# Designing a minibinder against a Streptomyces cupin

## The starting design

The target was a cupin from Streptomyces, possibly a single domain of the full protein, and the binder was an 84-residue minibinder.

Target sequence: MTTPAHSPADESADVVSLDVLAQRLLSEAQASTAGRAGRTVAALPGLRATLIALHAGQELAEHQAPGAALLGCLTGWVRLATAEQEWALHQRTLIPIPPEPHRLIADTPAVVMLIVRLT

Starting binder: SLYKDTTEIFKKNKNGEYELVKEMSFEIELDEEGFEKAADDFPFWYPPGEKEYISDDEVIYSGSFEDEEEDDEYKFKVTLKRID

Structure prediction before any mutation:
Amino acid sequence: MTTPAHSPADESADVVSLDVLAQRLLSEAQASTAGRAGRTVAALPGLRATLIALHAGQELAEHQAPGAALLGCLTGWVRLATAEQEWALHQRTLIPIPPEPHRLIADTPAVVMLIVRLT
Amino acid sequence: SLYKDTTEIFKKNKNGEYELVKEMSFEIELDEEGFEKAADDFPFWYPPGEKEYISDDEVIYSGSFEDEEEDDEYKFKVTLKRID
């Protein structure tokens, strides 16, 4: 018997193809009026991973993570910005998200992974 | 305009009541477009939930999640509200 919270869409044994999903999400972001698309790729006790695609020039508005968080860039170029500082990320880079309000800016079409400890 | 973003996390106790276990907030300057954009971005930062506009100056995004390993039930609530 399963007790589902809303699971990410799984088509196989828990392995997620990030490349395939990133391509799908970029296509969805391009078709979206908002220029953004996201999908939960893992939901573990107290830990959540979300893949987010952004059209070039799109942003995610300023937010403060509810706990420890990481941002990984899978494709493209993004900037993570706080009030005082910016960090540029290209593919295959990872940054701990600072414990302060931050926003995400896509300088190109981009896909990032956000990993957050909820509790 | 000046807004306050408040996140609250509640945990269900032994009596079935939800208790606040984490709260954080920050202030942010937004214009009308910025307010709408911040509200549209909640689903990217938080678990699945529901968005409710209380007024032109206040929006709430809230939902539930579980820690299946510990059998714990949680709720979260994010409020973005104009304060000036």
């Amino acid at each position: 018997m399963t007790t589902p919270a809303h699971s990410p869409a799984d088509e196989s044994a828990d392995v997620v193809s990030l490349d395939v999903l990133a391509q799908r999400l970029l296509s969805e972001a391009q078709a979206s009026t908002a220029g953004r698309a996201g999908r939960t790729v893992a939901a573990l006790p107290g830990l959540r991973a979300t893949l987010i695609a952004l059209h070039a020039g799109q942003e995610l508005a300023e937010h403060q993570a509810p706990g420890a968080a990481l941002l990984g860039c899978l494709t493209g170029w993004v900037r993570l910005a706080t009030a005082e500082q910016e960090w540029a990320l290209h593919q295959r880079t990872l940054i701990p998200i600072p414990p302060e309000p931050h926003r995400l800016i896509a300088d190109t079409p981009a896909v990032v992974m956000l990993i957050v400890r909820l509790t | 305009s000046l807004y306050k973003d408040t996140t609250e996390i509640f945990k269900k106790n032994k009596n079935g009541e939800y208790e606040l276990v984490k709260e954080m907030s920050f202030e942010i300057e937004l214009d009308e477009e910025g307010f709408e954009k911040a509200a549209d971005d909640f689903p990217f930062w938080y678990p699945p939930g529901e968005k409710e506009y209380i007024s032109d100056d206040e929006v709430i995004y809230s939902g539930s999640f579980e820690d299946e390993e510990e059998d714990d039930e949680y709720k979260f609530k994010v409020t973005l509200k104009r304060i000036d």

All structures here were modeled, and every effect on binding is a prediction drawn from them rather than a measurement.

The binder's second strand lay along the target's loop from E62 to P66, meeting it through K22, M24, F26 and I28. On the binder's helix, D41 formed a salt bridge with target R36, F44 rested against target G38, I52 and L60, and W45 against target L60, H63, H102 and L114. Just past the helix, binder Y46 hydrogen-bonded to target H63. Binder P47, F65 and Y74 covered the target's last residues, L118 and T119, while binder D67 touched target P45.

Each step mutated the running best, and its mutations were carried forward only if the variant was predicted to bind better.

## The helix and nearby loops

Step 1 was K37->F + E69->M. Binder K37, on the helix, grazed target R36 and E59, and E69, in a loop, grazed target P45. The change seemed to do nothing for predicted binding and was not kept. The phenylalanine lay against target R36, E59 and A61, but binder F26 lost target E62. Extra hydrophobic surface at this polar edge apparently brought no net benefit.

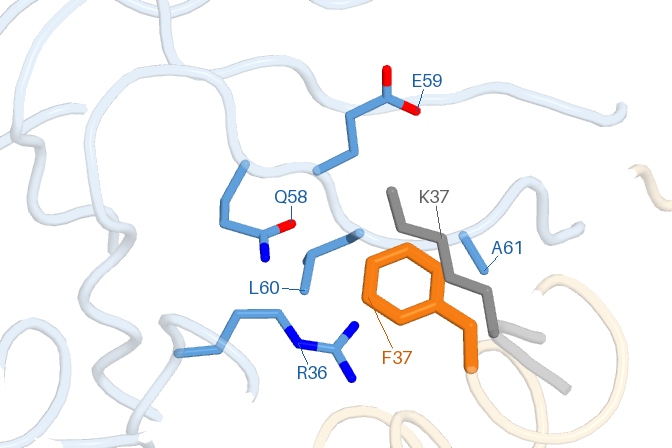
Binder K37->F beside target R36, E59 and A61, with the old side chain in gray, the new one in orange and target residues in blue. The close-ups each come from a single predicted structure, whose polar contacts are dashed; the discussion ignores those that don't recur across predictions.

Step 2 was A38->G + D41->K + P48->M. Besides its salt bridge, binder D41 touched target L60 and hydrogen-bonded to the backbone of target A61. Binder A38 only brushed target A61, as P48 did target R48. This variant fell far short of the running best in predicted binding, and could not be placed reliably on the target. A lysine facing target R36 would turn attraction into repulsion, a plausible cause, though the other mutations may have contributed.

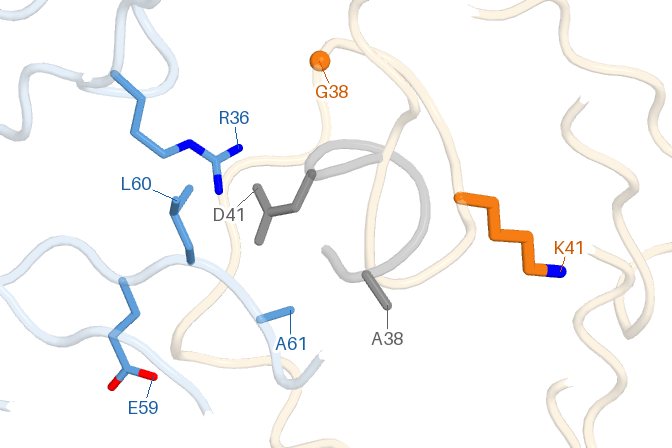
Binder D41->K and A38->G near target R36, L60 and A61, with the variant overlaid on the earlier design's pose.

## The first two strands

Step 3 was I28->H, at a second-strand position that leaned on target E62. The mutation was predicted to be favorable for binding, and it entered the running best. The histidine kept that contact, and binder W45 gained one with target P66. A polar ring able to donate hydrogen bonds probably suits a glutamate neighbor better than a purely hydrocarbon side chain does.

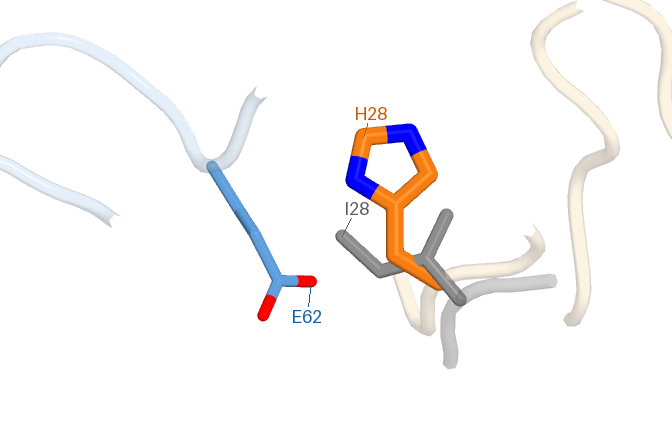
Binder I28->H beside target E62.

Step 4 was V21->I, also on the second strand, where the valine had no lasting contact with the target. The change seemed to hurt predicted binding and was dropped. The isoleucine did not reach the target either, but binder H28 lost target E62 and W45 lost target A65 and P66. The added bulk may have shifted the binder's own packing.

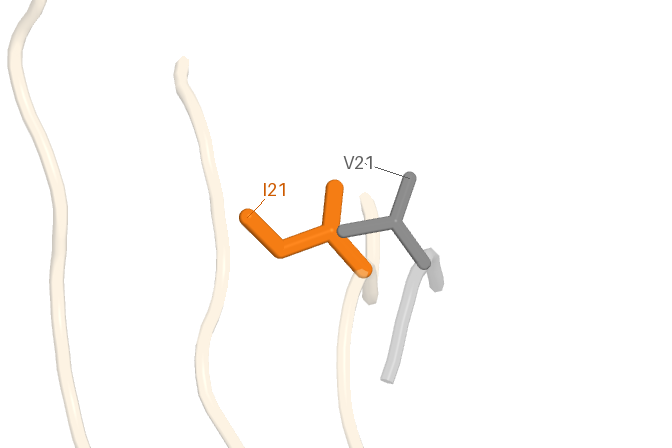
Binder V21->I, with no target residue close enough to draw.

Step 5 was T7->L, on the first strand, where the threonine just reached target P66. The variant matched the running best in modeled binding and was not kept. The leucine settled against that proline and binder I9 gained target T119, while W45 lost target I97. These shifts may have offset one another.

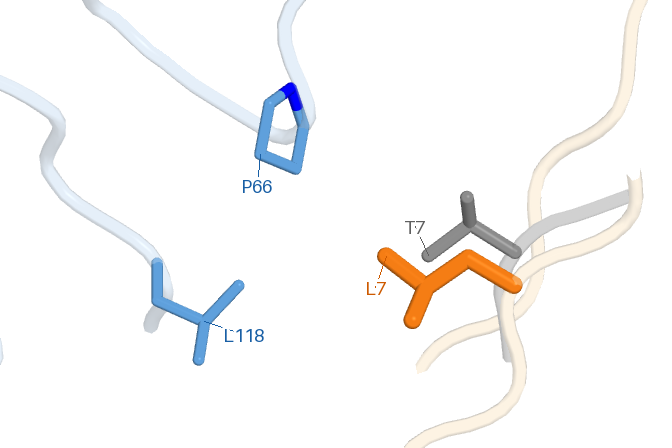
Binder T7->L near target P66 and L118.

## Around the salt bridge and the loop after the helix

Step 6 was A38->G + D41->A, altering the binder's light touch on target A61 and its salt bridge to target R36. The pair was predicted to be unfavorable and was discarded. The alanine at 41 only skimmed R36, with no salt bridge or hydrogen bond. Losing the carboxylate was the likely cost, although a glycine at 38 could also have loosened the helix.

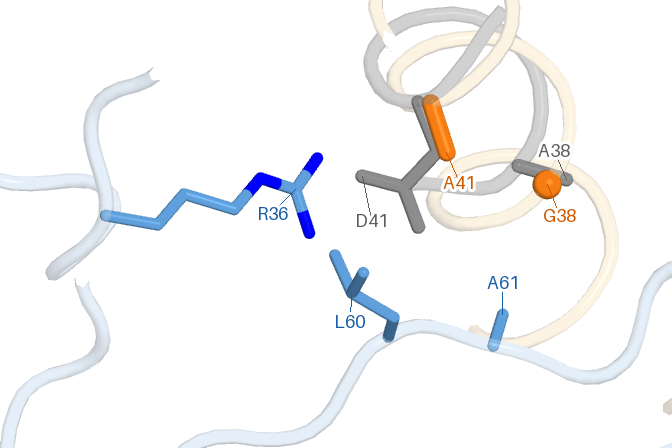
Binder D41->A and A38->G near target R36, L60 and A61.

Step 7 was I9->L + Y46->L + E68->D. Binder I9 rested on target L118, and E68, in a loop, had no regular partner. Binder Y46 lay against target H63 and P66, hydrogen-bonding to H63 and, through its backbone, to target R48. The change seemed to hurt in the models and was not kept. The leucine at 46 retained the backbone bond and P66 but lost H63 entirely, while binder L9 only grazed target L118. The missing tyrosine ring and hydroxyl offered the simplest explanation, though that mutation was never tried alone.

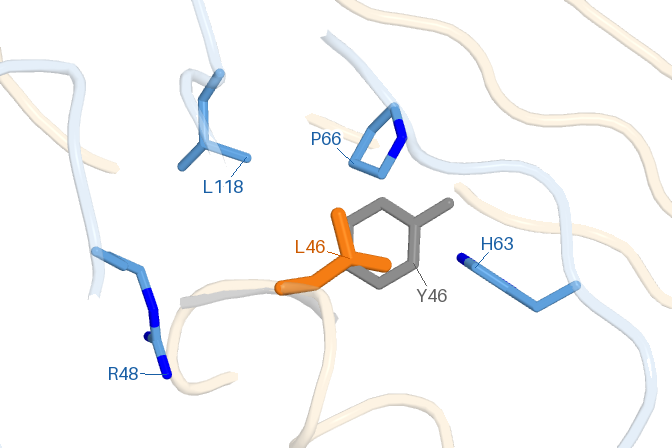
Binder Y46->L among target R48, H63, P66 and L118.

Step 8 was D41->G + E69->D, replacing the binder's partner for target R36, L60 and A61 along with a loop residue that sat clear of the target. The variant badly underperformed the running best in predicted binding and was dropped. The glycine held no lasting contact, and the new aspartate only brushed target P45. Glycine probably both removed the polar anchor and made the helix less stable.

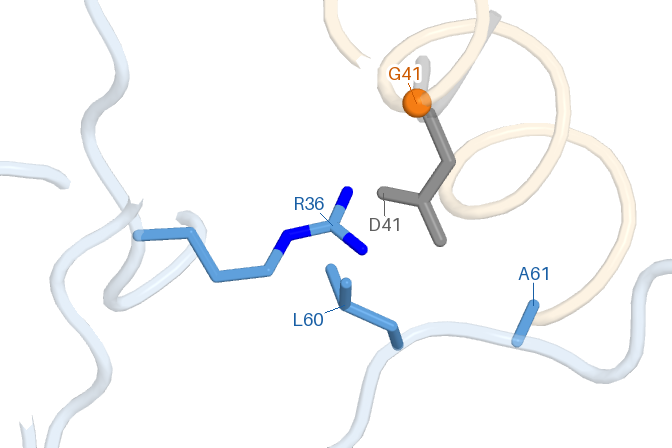
Binder D41->G near target R36, L60 and A61.

Step 9 was K22->L + F44->Y + V78->I. Binder K22 hydrogen-bonded to the backbone of target P66, F44 sat against target G38, I52 and L60, and V78, on the fifth strand, was out of contact. The combination was predicted to be very unfavorable and was discarded, with no dependable bound arrangement emerging. A leucine side chain cannot donate a hydrogen bond, and a tyrosine hydroxyl may fit poorly in a snug nonpolar site, but these effects could not be separated.

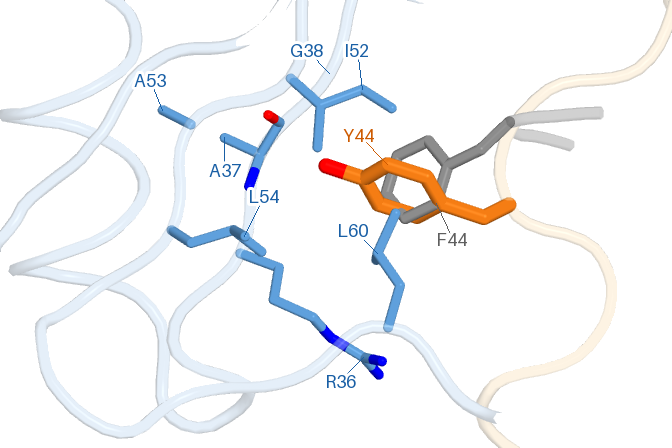
Binder F44->Y near target G38, I52 and L60, with the variant overlaid on the earlier design's pose.

Step 10 was K22->R + D41->S + P47->Q. Along with the binder's bonds to target P66 and R36, this involved a loop proline resting on target R48 and L118. The change seemed to hurt predicted binding severely and was not kept. The modeled placement was too uncertain to read contacts from. Serine lacks the aspartate's charge and glutamine lacks proline's rigidity, so either could have mattered, as could the bulkier arginine.

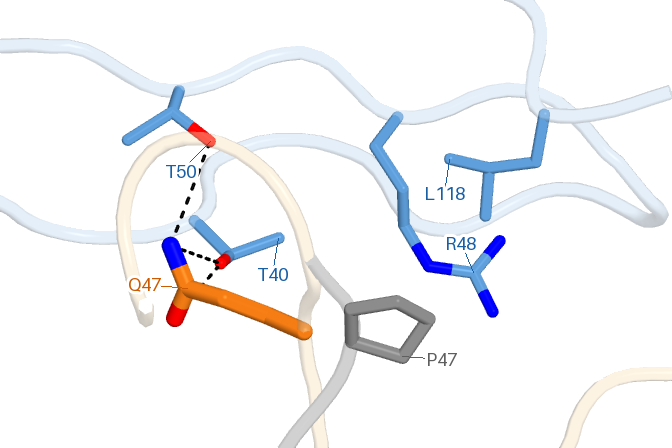
Binder P47->Q near target T40, R48, T50 and L118.

## Facing the target's A61 to P66 loop

Step 11 was M24->F, where the binder's methionine stretched across target Q64, A65 and P66. The variant underperformed the running best in modeled binding and was dropped. The phenylalanine touched the same residues, but binder W45 lost target A65, P66 and I97. The rigid ring may have propped the loop away from the tryptophan, where the flexible methionine could adapt.

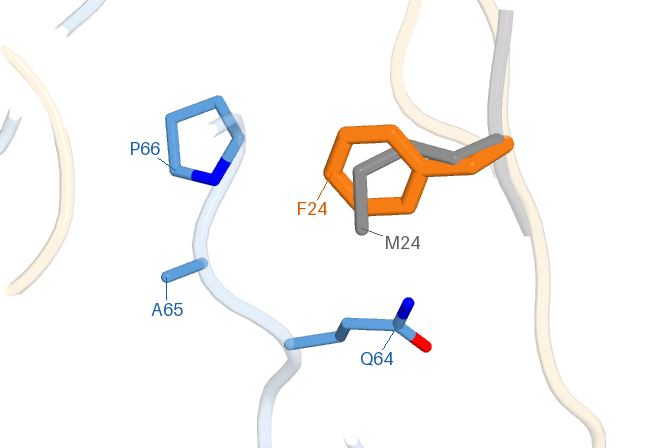
Binder M24->F against target Q64, A65 and P66.

Step 12 was A38->I, at the helix position that lightly touched target A61. The mutation was predicted to be unfavorable and was not kept. Despite its size, the isoleucine only skimmed target A61 and E62. The contacts did not explain the loss, though a beta-branched residue generally suits a helix less well than alanine.

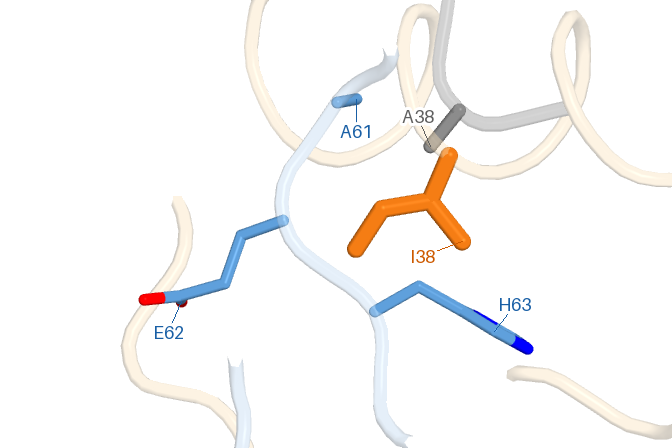
Binder A38->I near target A61, E62 and H63.

Step 13 was D5->H, on the first strand, where the aspartate grazed target H63. The change seemed to help predicted binding and joined I28->H in the running best. The new histidine made fuller contact with H63. The gain could have come from that contact or simply from removing an aspartate, which is a poor strand former and costly to bury.

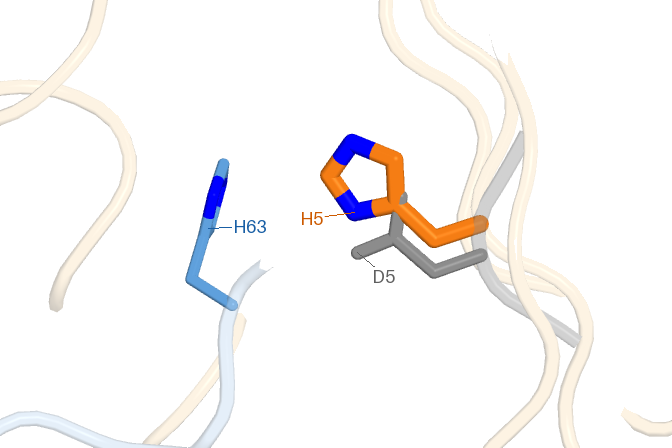
Binder D5->H beside target H63.

Step 14 was T7->L + E29->K + E68->D. Binder T7 just reached target P66, while E29, on the second strand, and E68 had no stable contacts. This variant outperformed the running best in predicted binding, and all its mutations were carried forward. The leucine lay against target P66 and binder I9 gained target T119, while K29 and D68 stayed off the target. Since T7->L alone had been neutral in step 5, the benefit may have depended on the other mutations or on the histidine now at binder position 5.

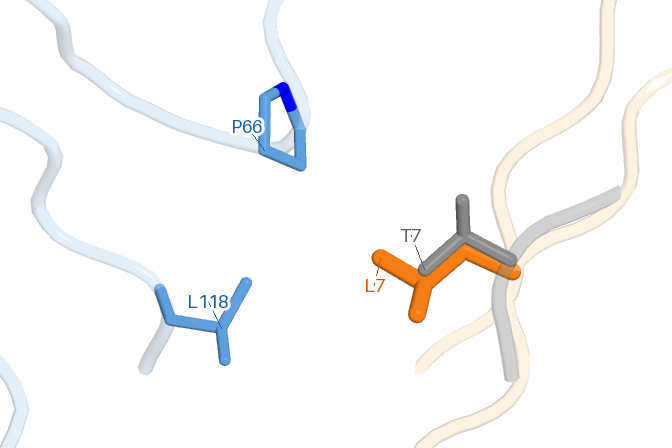
Binder T7->L next to target P66 and L118.

## The helix and the strands beside it

Step 15 was G34->A, early in the binder's helix, where the glycine made no lasting contact with the target. The mutation was predicted to be strongly unfavorable and was discarded. The alanine made none either, so the interface offered no explanation. The binder's own fold may have had no room for a methyl group there.

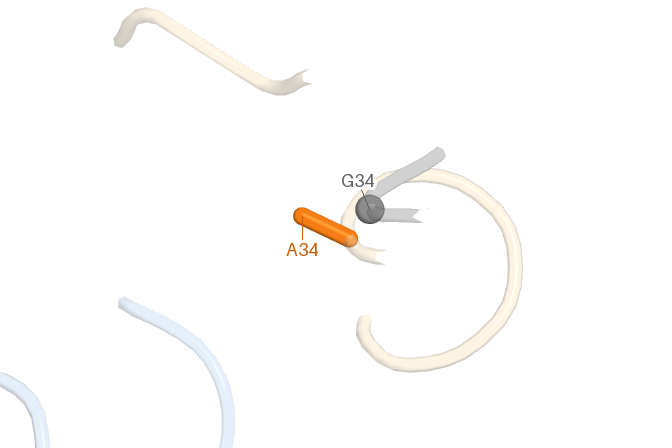
Binder G34->A, with no target residue near enough to draw.

Step 16 was F44->Q + F65->Y. Binder F44 covered target G38, I52 and L60, and F65, on the fourth strand, covered target L118 and T119. The change seemed to do great harm to predicted binding and was dropped, and the variant found no reliable position on the target. Both mutations brought polar groups to largely nonpolar contacts. The glutamine was the more drastic substitution, but neither was tested separately.

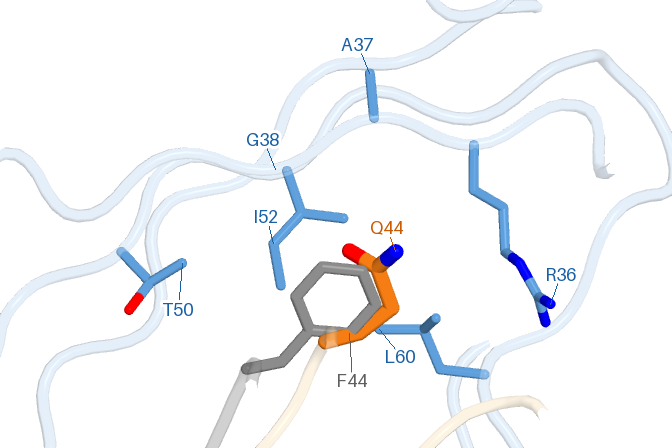
Binder F44->Q near target G38, T50, I52 and L60.

Step 17 was M24->S, with the binder's methionine now resting on target Q64 and P66. The variant fell well below the running best in modeled binding, by a large margin, and was not kept. The serine only grazed Q64. Binder I9 also lost target L118 and T119, and K22 lost a hydrogen bond to the backbone of L118. Taken with step 11, this suggested that the position needed enough length to cover the loop and enough flexibility to fit it.

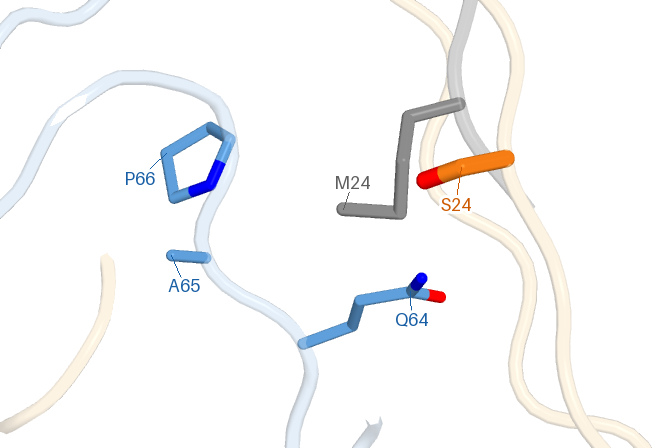
Binder M24->S near target Q64, A65 and P66.

Step 18 was H5->T + I9->L, both on the first strand. Binder H5 lay against target H63, and I9 against target L118 and T119. The pair was predicted to be favorable and became part of the running best. The threonine only brushed H63, and the leucine kept L118 but not T119. Binder W45 regained target I97, and H28 moved its hydrogen bond to the backbone of target E62. Close contact from position 5 thus appeared dispensable, and threonine may simply have suited the strand, though neither mutation could be credited alone.

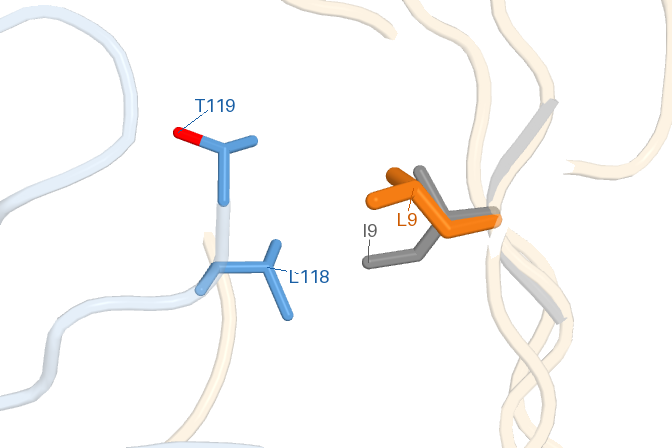
Binder I9->L beside target L118 and T119.

## The final design

The best design overall came from step 18. Relative to the start, it carried D5->T + T7->L + I9->L + I28->H + E29->K + E68->D. It was predicted to bind far better than the starting design, and its interface was modeled with confidence.

Final binder: SLYKTTLELFKKNKNGEYELVKEMSFEHKLDEEGFEKAADDFPFWYPPGEKEYISDDEVIYSGSFEDDEEDDEYKFKVTLKRID

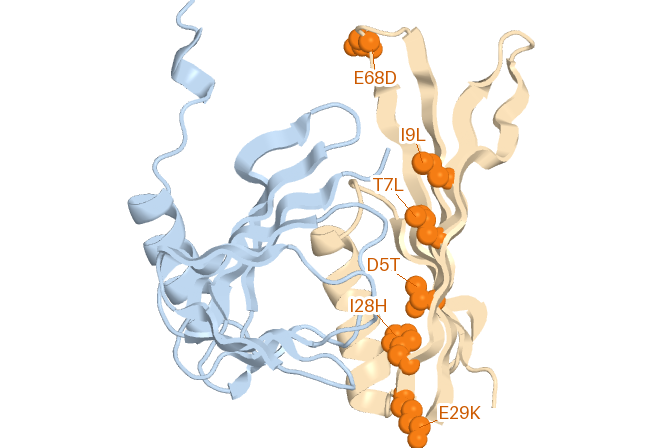
The final complex, with the target in pale blue, the binder in pale orange and side chains that differ from the start as orange spheres.

## What the target wants from a binder

The predictions favored keeping the central contacts and refining their surroundings. On the binder's helix, that meant an aspartate at 41 for target R36 and the backbone of A61, and a phenylalanine at 44 for target G38, I52 and L60. Every variant that replaced either was predicted to bind worse, though each also carried other mutations. Binder W45, never mutated, had the broadest contact, reaching target H63, A65, P66, I97, H102, L114 and V116.

Along the target's loop, the models favored a flexible methionine at binder position 24 and a histidine at 28, facing target E62. The best design also retained binder F26 against target H63, Q64 and P101, Y46 for its bond to target H63, and K22 for the backbone of target P66 and L118. At the target's tail, it offered hydrophobic side chains through binder L9, P47, F65 and Y74. On the first strand, histidine or threonine at 5 accompanied better predicted binding than aspartate.

The predictions argued against removing or reversing the binder's charge at 41, adding polar groups at 44, or putting a tiny or rigid side chain at 24. They also disfavored extra bulk at binder positions 21, 34 and 38, even though these had little or no contact with the target.